# Reshaping a minibinder for the surface of EngB

The target is the probable GTP-binding protein EngB from Pseudothermotoga: MLVGSARFLIAARSVEQFPQPLEGEVCFAGRSNVGKSTLLNILFNQKLAKVSKTPGKTRTINFYLVNERYYFVDLPGYGYAAVSKAERQQWKKLIENYFSLRKDEIKLSVLLVDSRLTAQESDKIFVEYCEYYGLNLLIVLSKTDKLSEAQLKKVVQYFSDEFGSEVIPYSALTRRGVKEIVNRLAQALE

The starting binder has 64 residues: MTEEEREMLHALKKAFRARRNARVQLGKNDPAVDADLAATIAEARRRGFTEAEIENFRRRYGKV

Folding the sequences together gives this model.
Amino acid sequence: MLVGSARFLIAARSVEQFPQPLEGEVCFAGRSNVGKSTLLNILFNQKLAKVSKTPGKTRTINFYLVNERYYFVDLPGYGYAAVSKAERQQWKKLIENYFSLRKDEIKLSVLLVDSRLTAQESDKIFVEYCEYYGLNLLIVLSKTDKLSEAQLKKVVQYFSDEFGSEVIPYSALTRRGVKEIVNRLAQALE
Amino acid sequence: MTEEEREMLHALKKAFRARRNARVQLGKNDPAVDADLAATIAEARRRGFTEAEIENFRRRYGKV
């Protein structure tokens, strides 16, 4: 329902490749291997977002055109060990340039975090960028099928307190939270 | 974002969270925590943070 059509538009390596703004955009972030591409493909109802087999490959911001009116923006993953200092600095500059240039177009920033881990430093840095640029934030807890309901309650409260943000528990396996995520994205874009 | 700006963001987050936590634990405001928050806000203003930027931290971290 939210996504009537979706297609890959461009993999941007620099600000010159950013497409012209449309009616709004939602960006998606998280550590490598957190399940971001899987969530995107669930939302697209097709396999548009691909997982790279090689960590540290060329870093891009991937724009997907949704309903010919919006962008879903797939930010490059972070927190892997196999990149040079220069590549890490280029990654940070690309992300910072995206936020600074598009802050008024971004209706929601979605950060996927692994529900089994406490807040990681890289996730905290992303939240700090959201704070700095005044972006709305949604935390999506991944892999919640691995937790008991009691554990899940505690983790939801922990991340809500830590990041000052709405938190939706999600599982690709059971589809928990998918409807709630869709509803929240629709609200951000209306 | 500069390191100085990042340090200021961290200080704001910490100060608003401390006020919220004191309210939750005590059922009332703690004057020492309130004074620290006021000082932190004053420093953010001196460093050029806008009222909207500061209010964003109050909304995210300072609400009970």

The site is mostly helical and rich in acidic and aromatic side chains. It includes the target's E96, a stretch from E121 to Y133, and a patch from D161 to the loop residue G164. The binder faces it with its N-terminus and helices 1 and 3.

All structures and binding effects here are model predictions, not experimental findings. Each candidate is compared with the parent sequence, meaning the best design up to that point.

## 1. R17->V

R17, in the binder's helix 1, hydrogen-bonds to the backbone of the target's E162. Valine is predicted to be tolerated, with no real change, and the parent sequence stays. The short side chain makes no steady target contact, so that hydrogen bond appears dispensable.

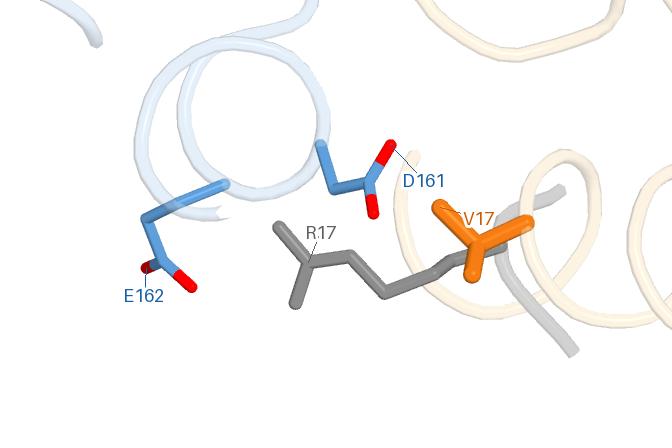
R17->V near the target's D161 and E162, with the old side chain gray, the new one orange and target residues blue. Throughout, dashed lines are the polar contacts of just the one model drawn; the text follows the consensus of the predictions, so the two can differ.

## 2. Y61->F

Y61, in helix 3, lies against the target's E131, F163 and G164, hydrogen-bonding to E131 and the F163 backbone. With phenylalanine, the binder is predicted to bind worse, and the replacement is dropped. The model cannot place it with confidence. Only a hydroxyl has gone, which suggests that its hydrogen bonds help locate the ring.

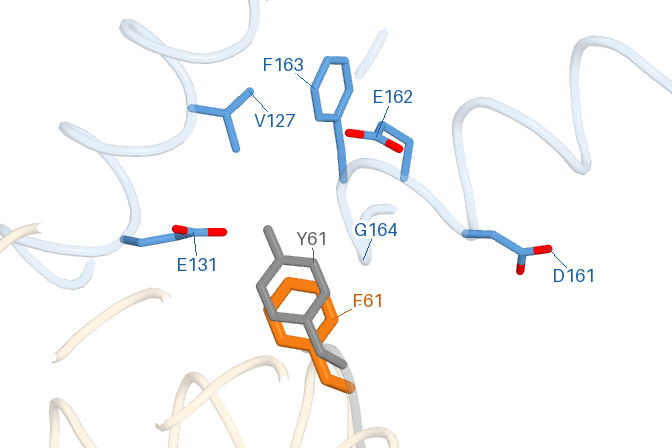
Y61->F with the target's E131, F163 and G164.

## 3. K13->N + R17->Y

The binder's K13 and R17 both hydrogen-bond to the backbone of the target's E162, and K13 also pairs with its charge. This candidate is far less likely to bind, by the model, and is discarded. No reliable binding geometry emerges. Since position 17 accepts valine, the lost lysine is a suspect, but the bulky tyrosine could also be responsible.

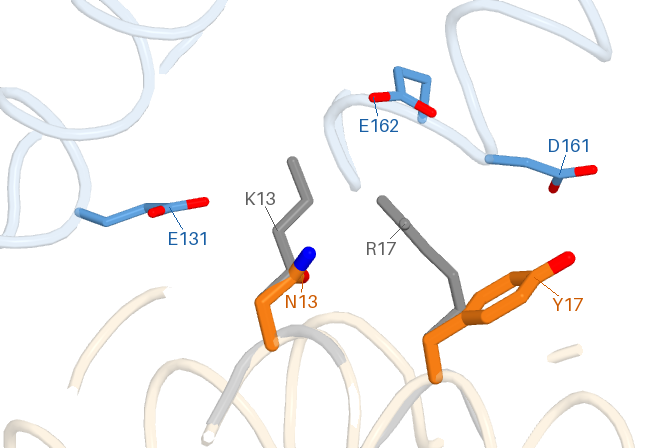
K13->N + R17->Y overlaid on the parent's pose, near the target's E131, D161 and E162.

## 4. H10->R

H10 sits in helix 1 without any steady target contact. Arginine is predicted to be advantageous, and this candidate becomes the parent sequence. R10 forms salt bridges with the target's E121 and E128 and rests against the latter. A long, positive side chain probably suits this acidic pair, even though the binder's R6 now lies near the like-charged K92 of the target.

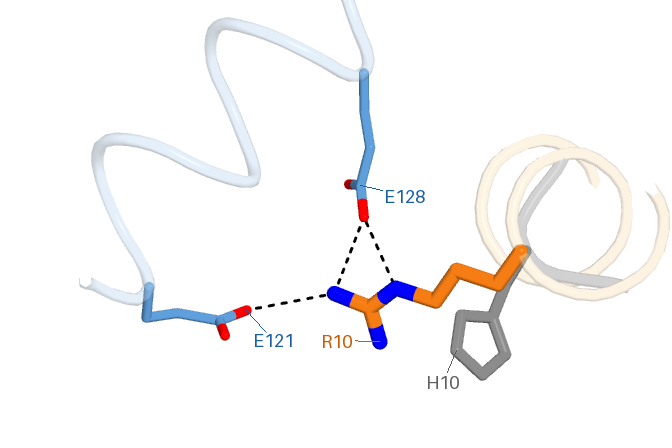
H10->R with the target's E121 and E128.

## 5. V33->A

V33 belongs to helix 2 and has no lasting contact with EngB. The model finds alanine harmless but no improvement, so valine stays. A33 is also away from the interface, which likely explains the indifference.

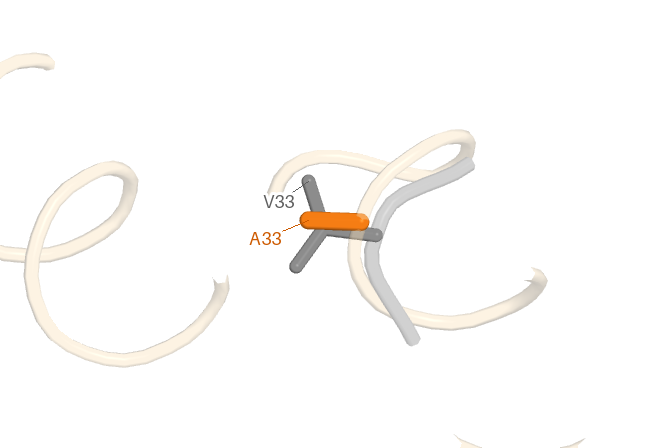
V33->A, with no target residue close enough to draw.

## 6. M1->Y

The binder's M1 nestles against the target's E128, Y129 and Y132, while its backbone hydrogen-bonds to E96. Tyrosine is predicted to be very damaging and is not kept. The binder's position becomes uncertain. Flexible, nonpolar methionine may fit among these residues in a way that a rigid ring cannot.

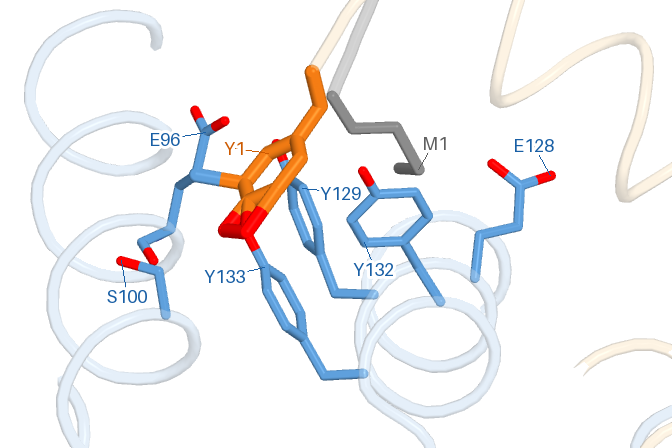
M1->Y among the target's E96, E128, Y129 and Y132.

## 7. R60->Q

R60, in helix 3, leans on the target's E131 and hydrogen-bonds to the L135 backbone. Glutamine is predicted to destabilize the complex, so the parent sequence stands.

Q60 only grazes the target's E131 and G164. Other contacts shift too: the binder's K13 leaves E162 for E131, and its N56 loses a hydrogen bond to the E131 backbone. The likely problem is that glutamine gives up arginine's contacts without making a firm one of its own.

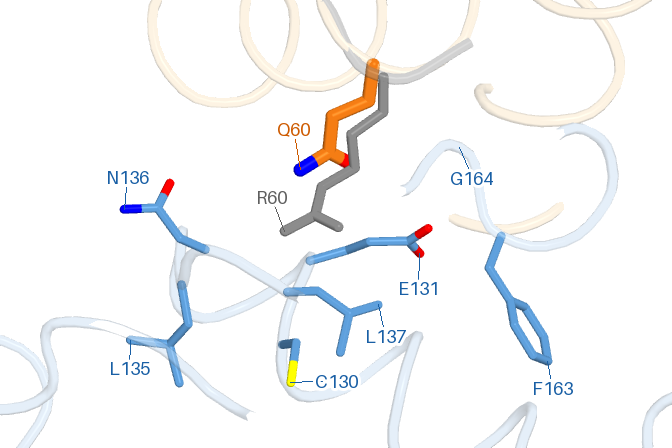
R60->Q near the target's E131, L135 and G164.

## 8. K13->R + Y61->L

The binder's K13 pairs with the target's E162, while Y61 spans E131, F163 and G164. Together, the replacements are predicted to be harmful, and neither is retained.

R13 turns to form salt bridges with the target's E128 and E131, and L61 touches only G164. Losing tyrosine's hydrogen bonds could explain the decline, as in candidate 2, though the departure from E162 may also contribute.

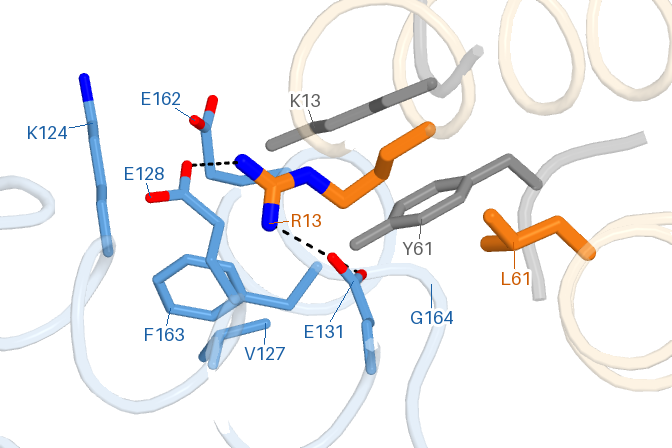
K13->R + Y61->L with the target's E128, E131, E162, F163 and G164.

## 9. R6->E

R6, in helix 1, forms salt bridges with the target's E121 and E128 but also sits near its positive K92. The glutamate version is predicted to bind far worse and is set aside. It has no dependable docked position. Repulsion from the two target glutamates presumably outweighs any attraction to K92.

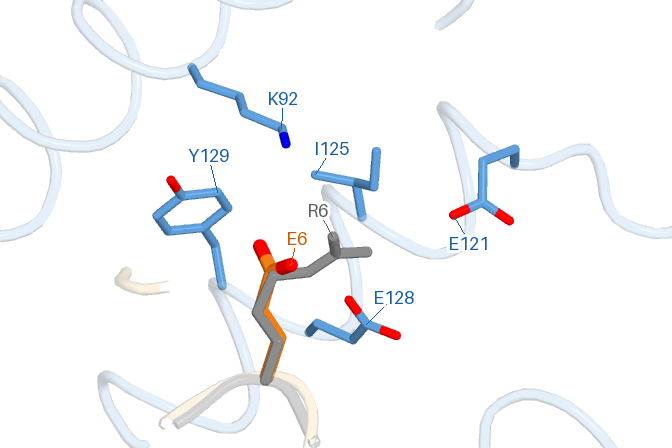
R6->E overlaid on the parent's pose, near the target's K92, E121 and E128.

## 10. R60->K

The binder's R60 still contacts the target's E131 and the L135 backbone. Lysine is predicted to be tolerated without a gain, leaving arginine in place. K60 forms a salt bridge with E131 and lies against G164. These contacts may make up for the lost backbone bond, as glutamine's light touches could not.

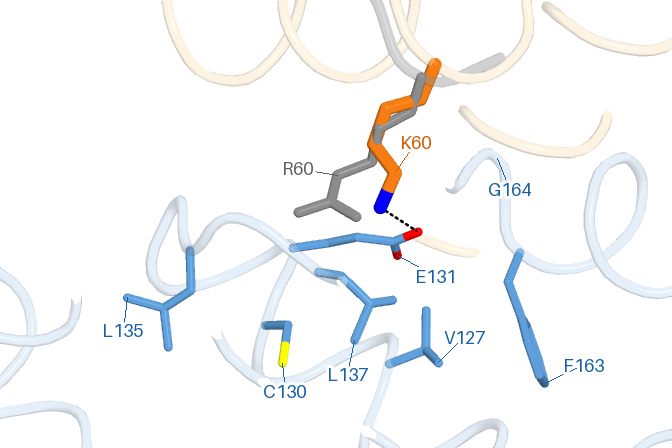
R60->K near the target's E131, L135 and G164.

## 11. E53->H

E53, in helix 3, just brushes the target's Y132. Histidine is predicted to stabilize the complex and joins R10 in the parent sequence.

H53 sits against Y132 and hydrogen-bonds to its backbone, and the binder's F49 now meets the same tyrosine. A ring that can both pack and hydrogen-bond seems well suited here. Removing a negative charge beside an acidic surface may help as well.

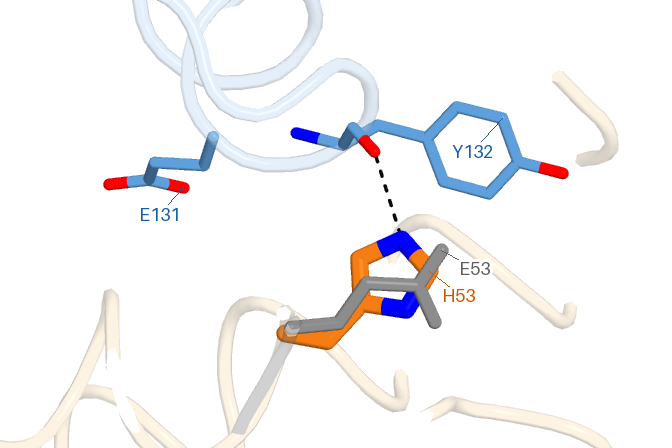
E53->H beside the target's E131 and Y132.

## 12. R20->K

R20, in helix 1, is now only in marginal contact with the target's D161. By the model, lysine makes the design neither more nor less likely to bind, and it is not adopted. K20 keeps both the charge and the faint contact, so the target probably sees little difference.

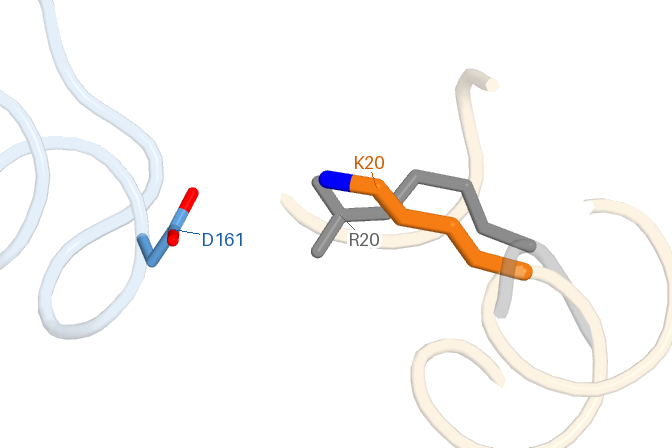
R20->K near the target's D161.

## 13. F57->H + R60->S

In helix 3, F57 rests on the target's E131, while R60 touches E131 and G164 and hydrogen-bonds to the L135 backbone. The pair is predicted to be helpful, and both replacements enter the parent sequence.

H57 keeps the contact with E131, and S60 lies against G164, hydrogen-bonding to its backbone. A more polar ring may suit the glutamate, and little serine may fit closely against the loop. Neither replacement is tested alone, so the credit is shared.

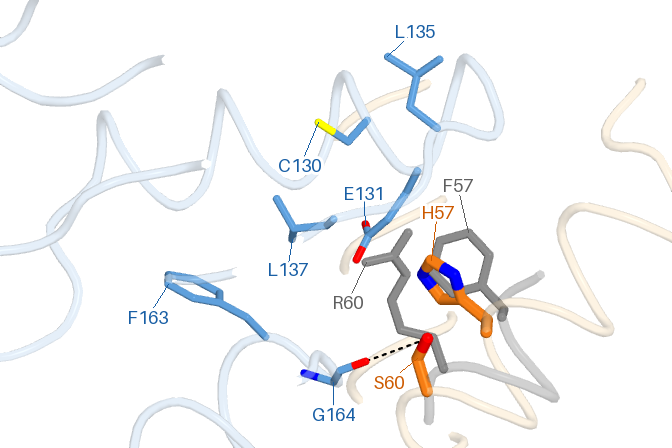
F57->H + R60->S with the target's E131, L135 and G164.

## 14. M1->D

M1 still lies against the target's E128, Y129 and Y132, with its backbone bonded to E96. Aspartate is predicted to destabilize the complex severely, so methionine remains. The model finds no convincing placement. Aspartate offers little nonpolar surface to the tyrosines and is probably repelled by the nearby glutamates.

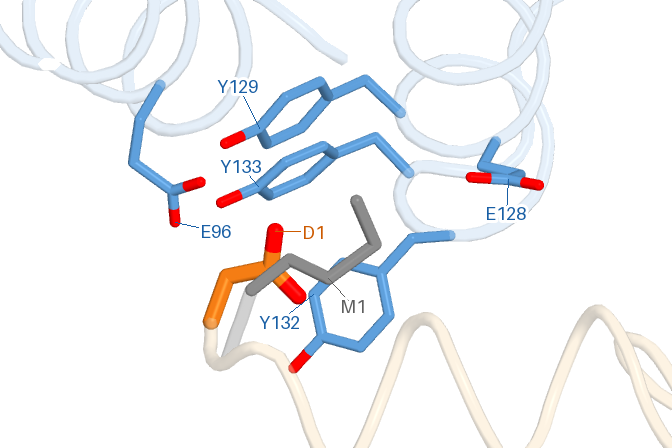
M1->D overlaid on the parent's pose, among the target's E96, E128, Y129 and Y132.

## 15. R59->K

R59 is in helix 3 but makes no steady contact with the target. This replacement is predicted to be harmless, bringing no benefit, and is left out. K59 does not engage EngB either and preserves the charge, which fits the neutral result.

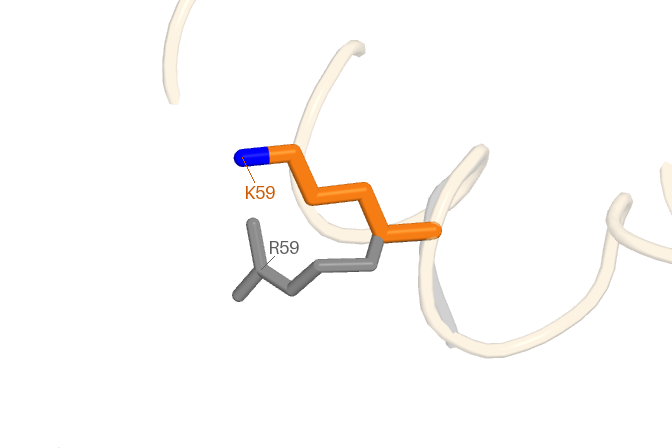
R59->K, with no target residue near enough to show.

## 16. R17->M

In the current parent sequence, R17 forms a salt bridge with the target's E162. With methionine, the design is predicted to bind about as well, and arginine stays. M17 merely skims the target's D161, and the binder's L9 loses contact with E128. As with valine, the charge at position 17 appears optional.

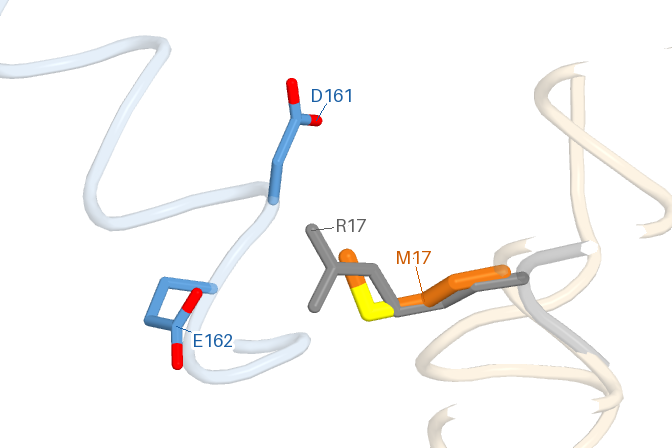
R17->M near the target's D161 and E162.

## 17. R10->Y + S60->H

The binder's R10 bridges the target's E121 and E128, and S60 hydrogen-bonds to the G164 backbone. The combination is predicted to be highly damaging and is rejected.

Y10 has no steady target contact, while H60 touches G164 without the hydrogen bond. Losing the salt bridges is a plausible cause, given candidate 4, but the two effects cannot be separated.

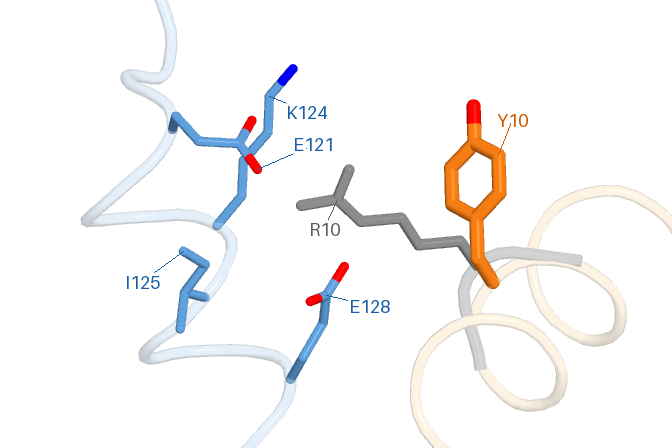
R10->Y near the target's E121, K124, I125 and E128.

## 18. M1->Y

Tyrosine is tried again in place of M1, which contacts the target's E96, E128, Y129 and Y132, this time with H53, H57 and S60 in the binder. The candidate is much less likely to bind, by the model, and is dropped. Its placement is again uncertain, suggesting that the changes in helix 3 cannot offset a poor fit at the N-terminus.

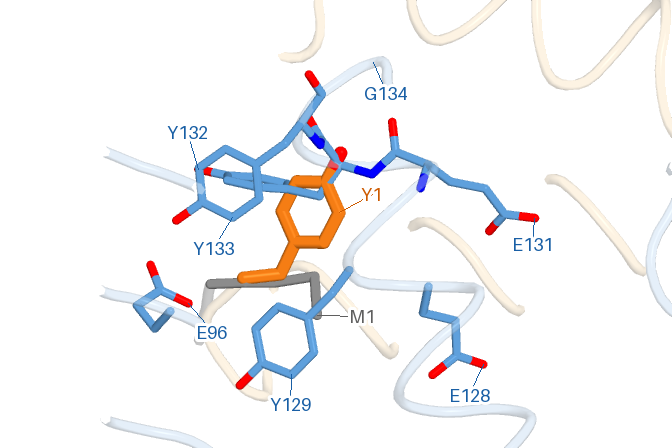
M1->Y overlaid on the parent's pose, among the target's E96, E128, Y129 and Y132.

## The final design and what the target favors

The best design is candidate 13, carrying H10->R + E53->H + F57->H + R60->S: MTEEEREMLRALKKAFRARRNARVQLGKNDPAVDADLAATIAEARRRGFTEAHIENHRRSYGKV

It is predicted to bind far better than the starting sequence, with a confidently modelled interface.

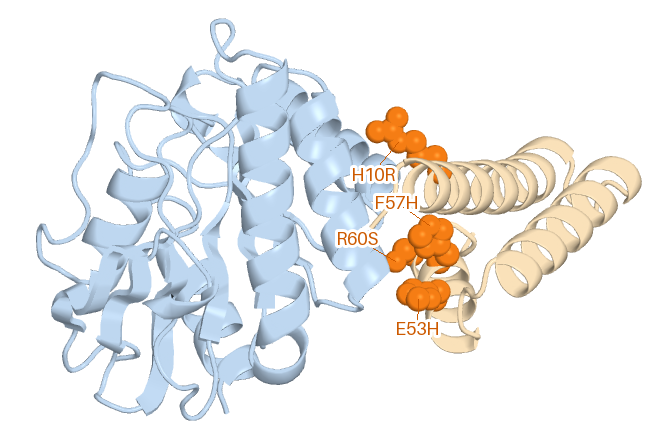
The final complex, with the target pale blue, the binder pale orange and side chains that differ from the start as orange spheres.

In helix 1, the predictions favor arginines at positions 6 and 10, facing the target's E121 and E128. Lysine at 13, paired with E162, looks worth keeping, though it is never replaced alone. Positions 17, 20, 33 and 59 accept the replacements tried singly.

Around the target's Y132, they favor flexible methionine at position 1 and histidine at 53, alongside the binder's E5, L9 and F49. At the target's E131 and the G164 loop, they favor tyrosine at 61, with histidine at 57 and serine at 60 as a pair.

The predictions argue against acidic residues at 1 or 6, tyrosine at 1, glutamine at 60 and removing the hydroxyl at 61. Overall, this site appears to want positive charges aimed at its glutamates, close packing on its tyrosines and hydrogen bonds to its exposed backbone.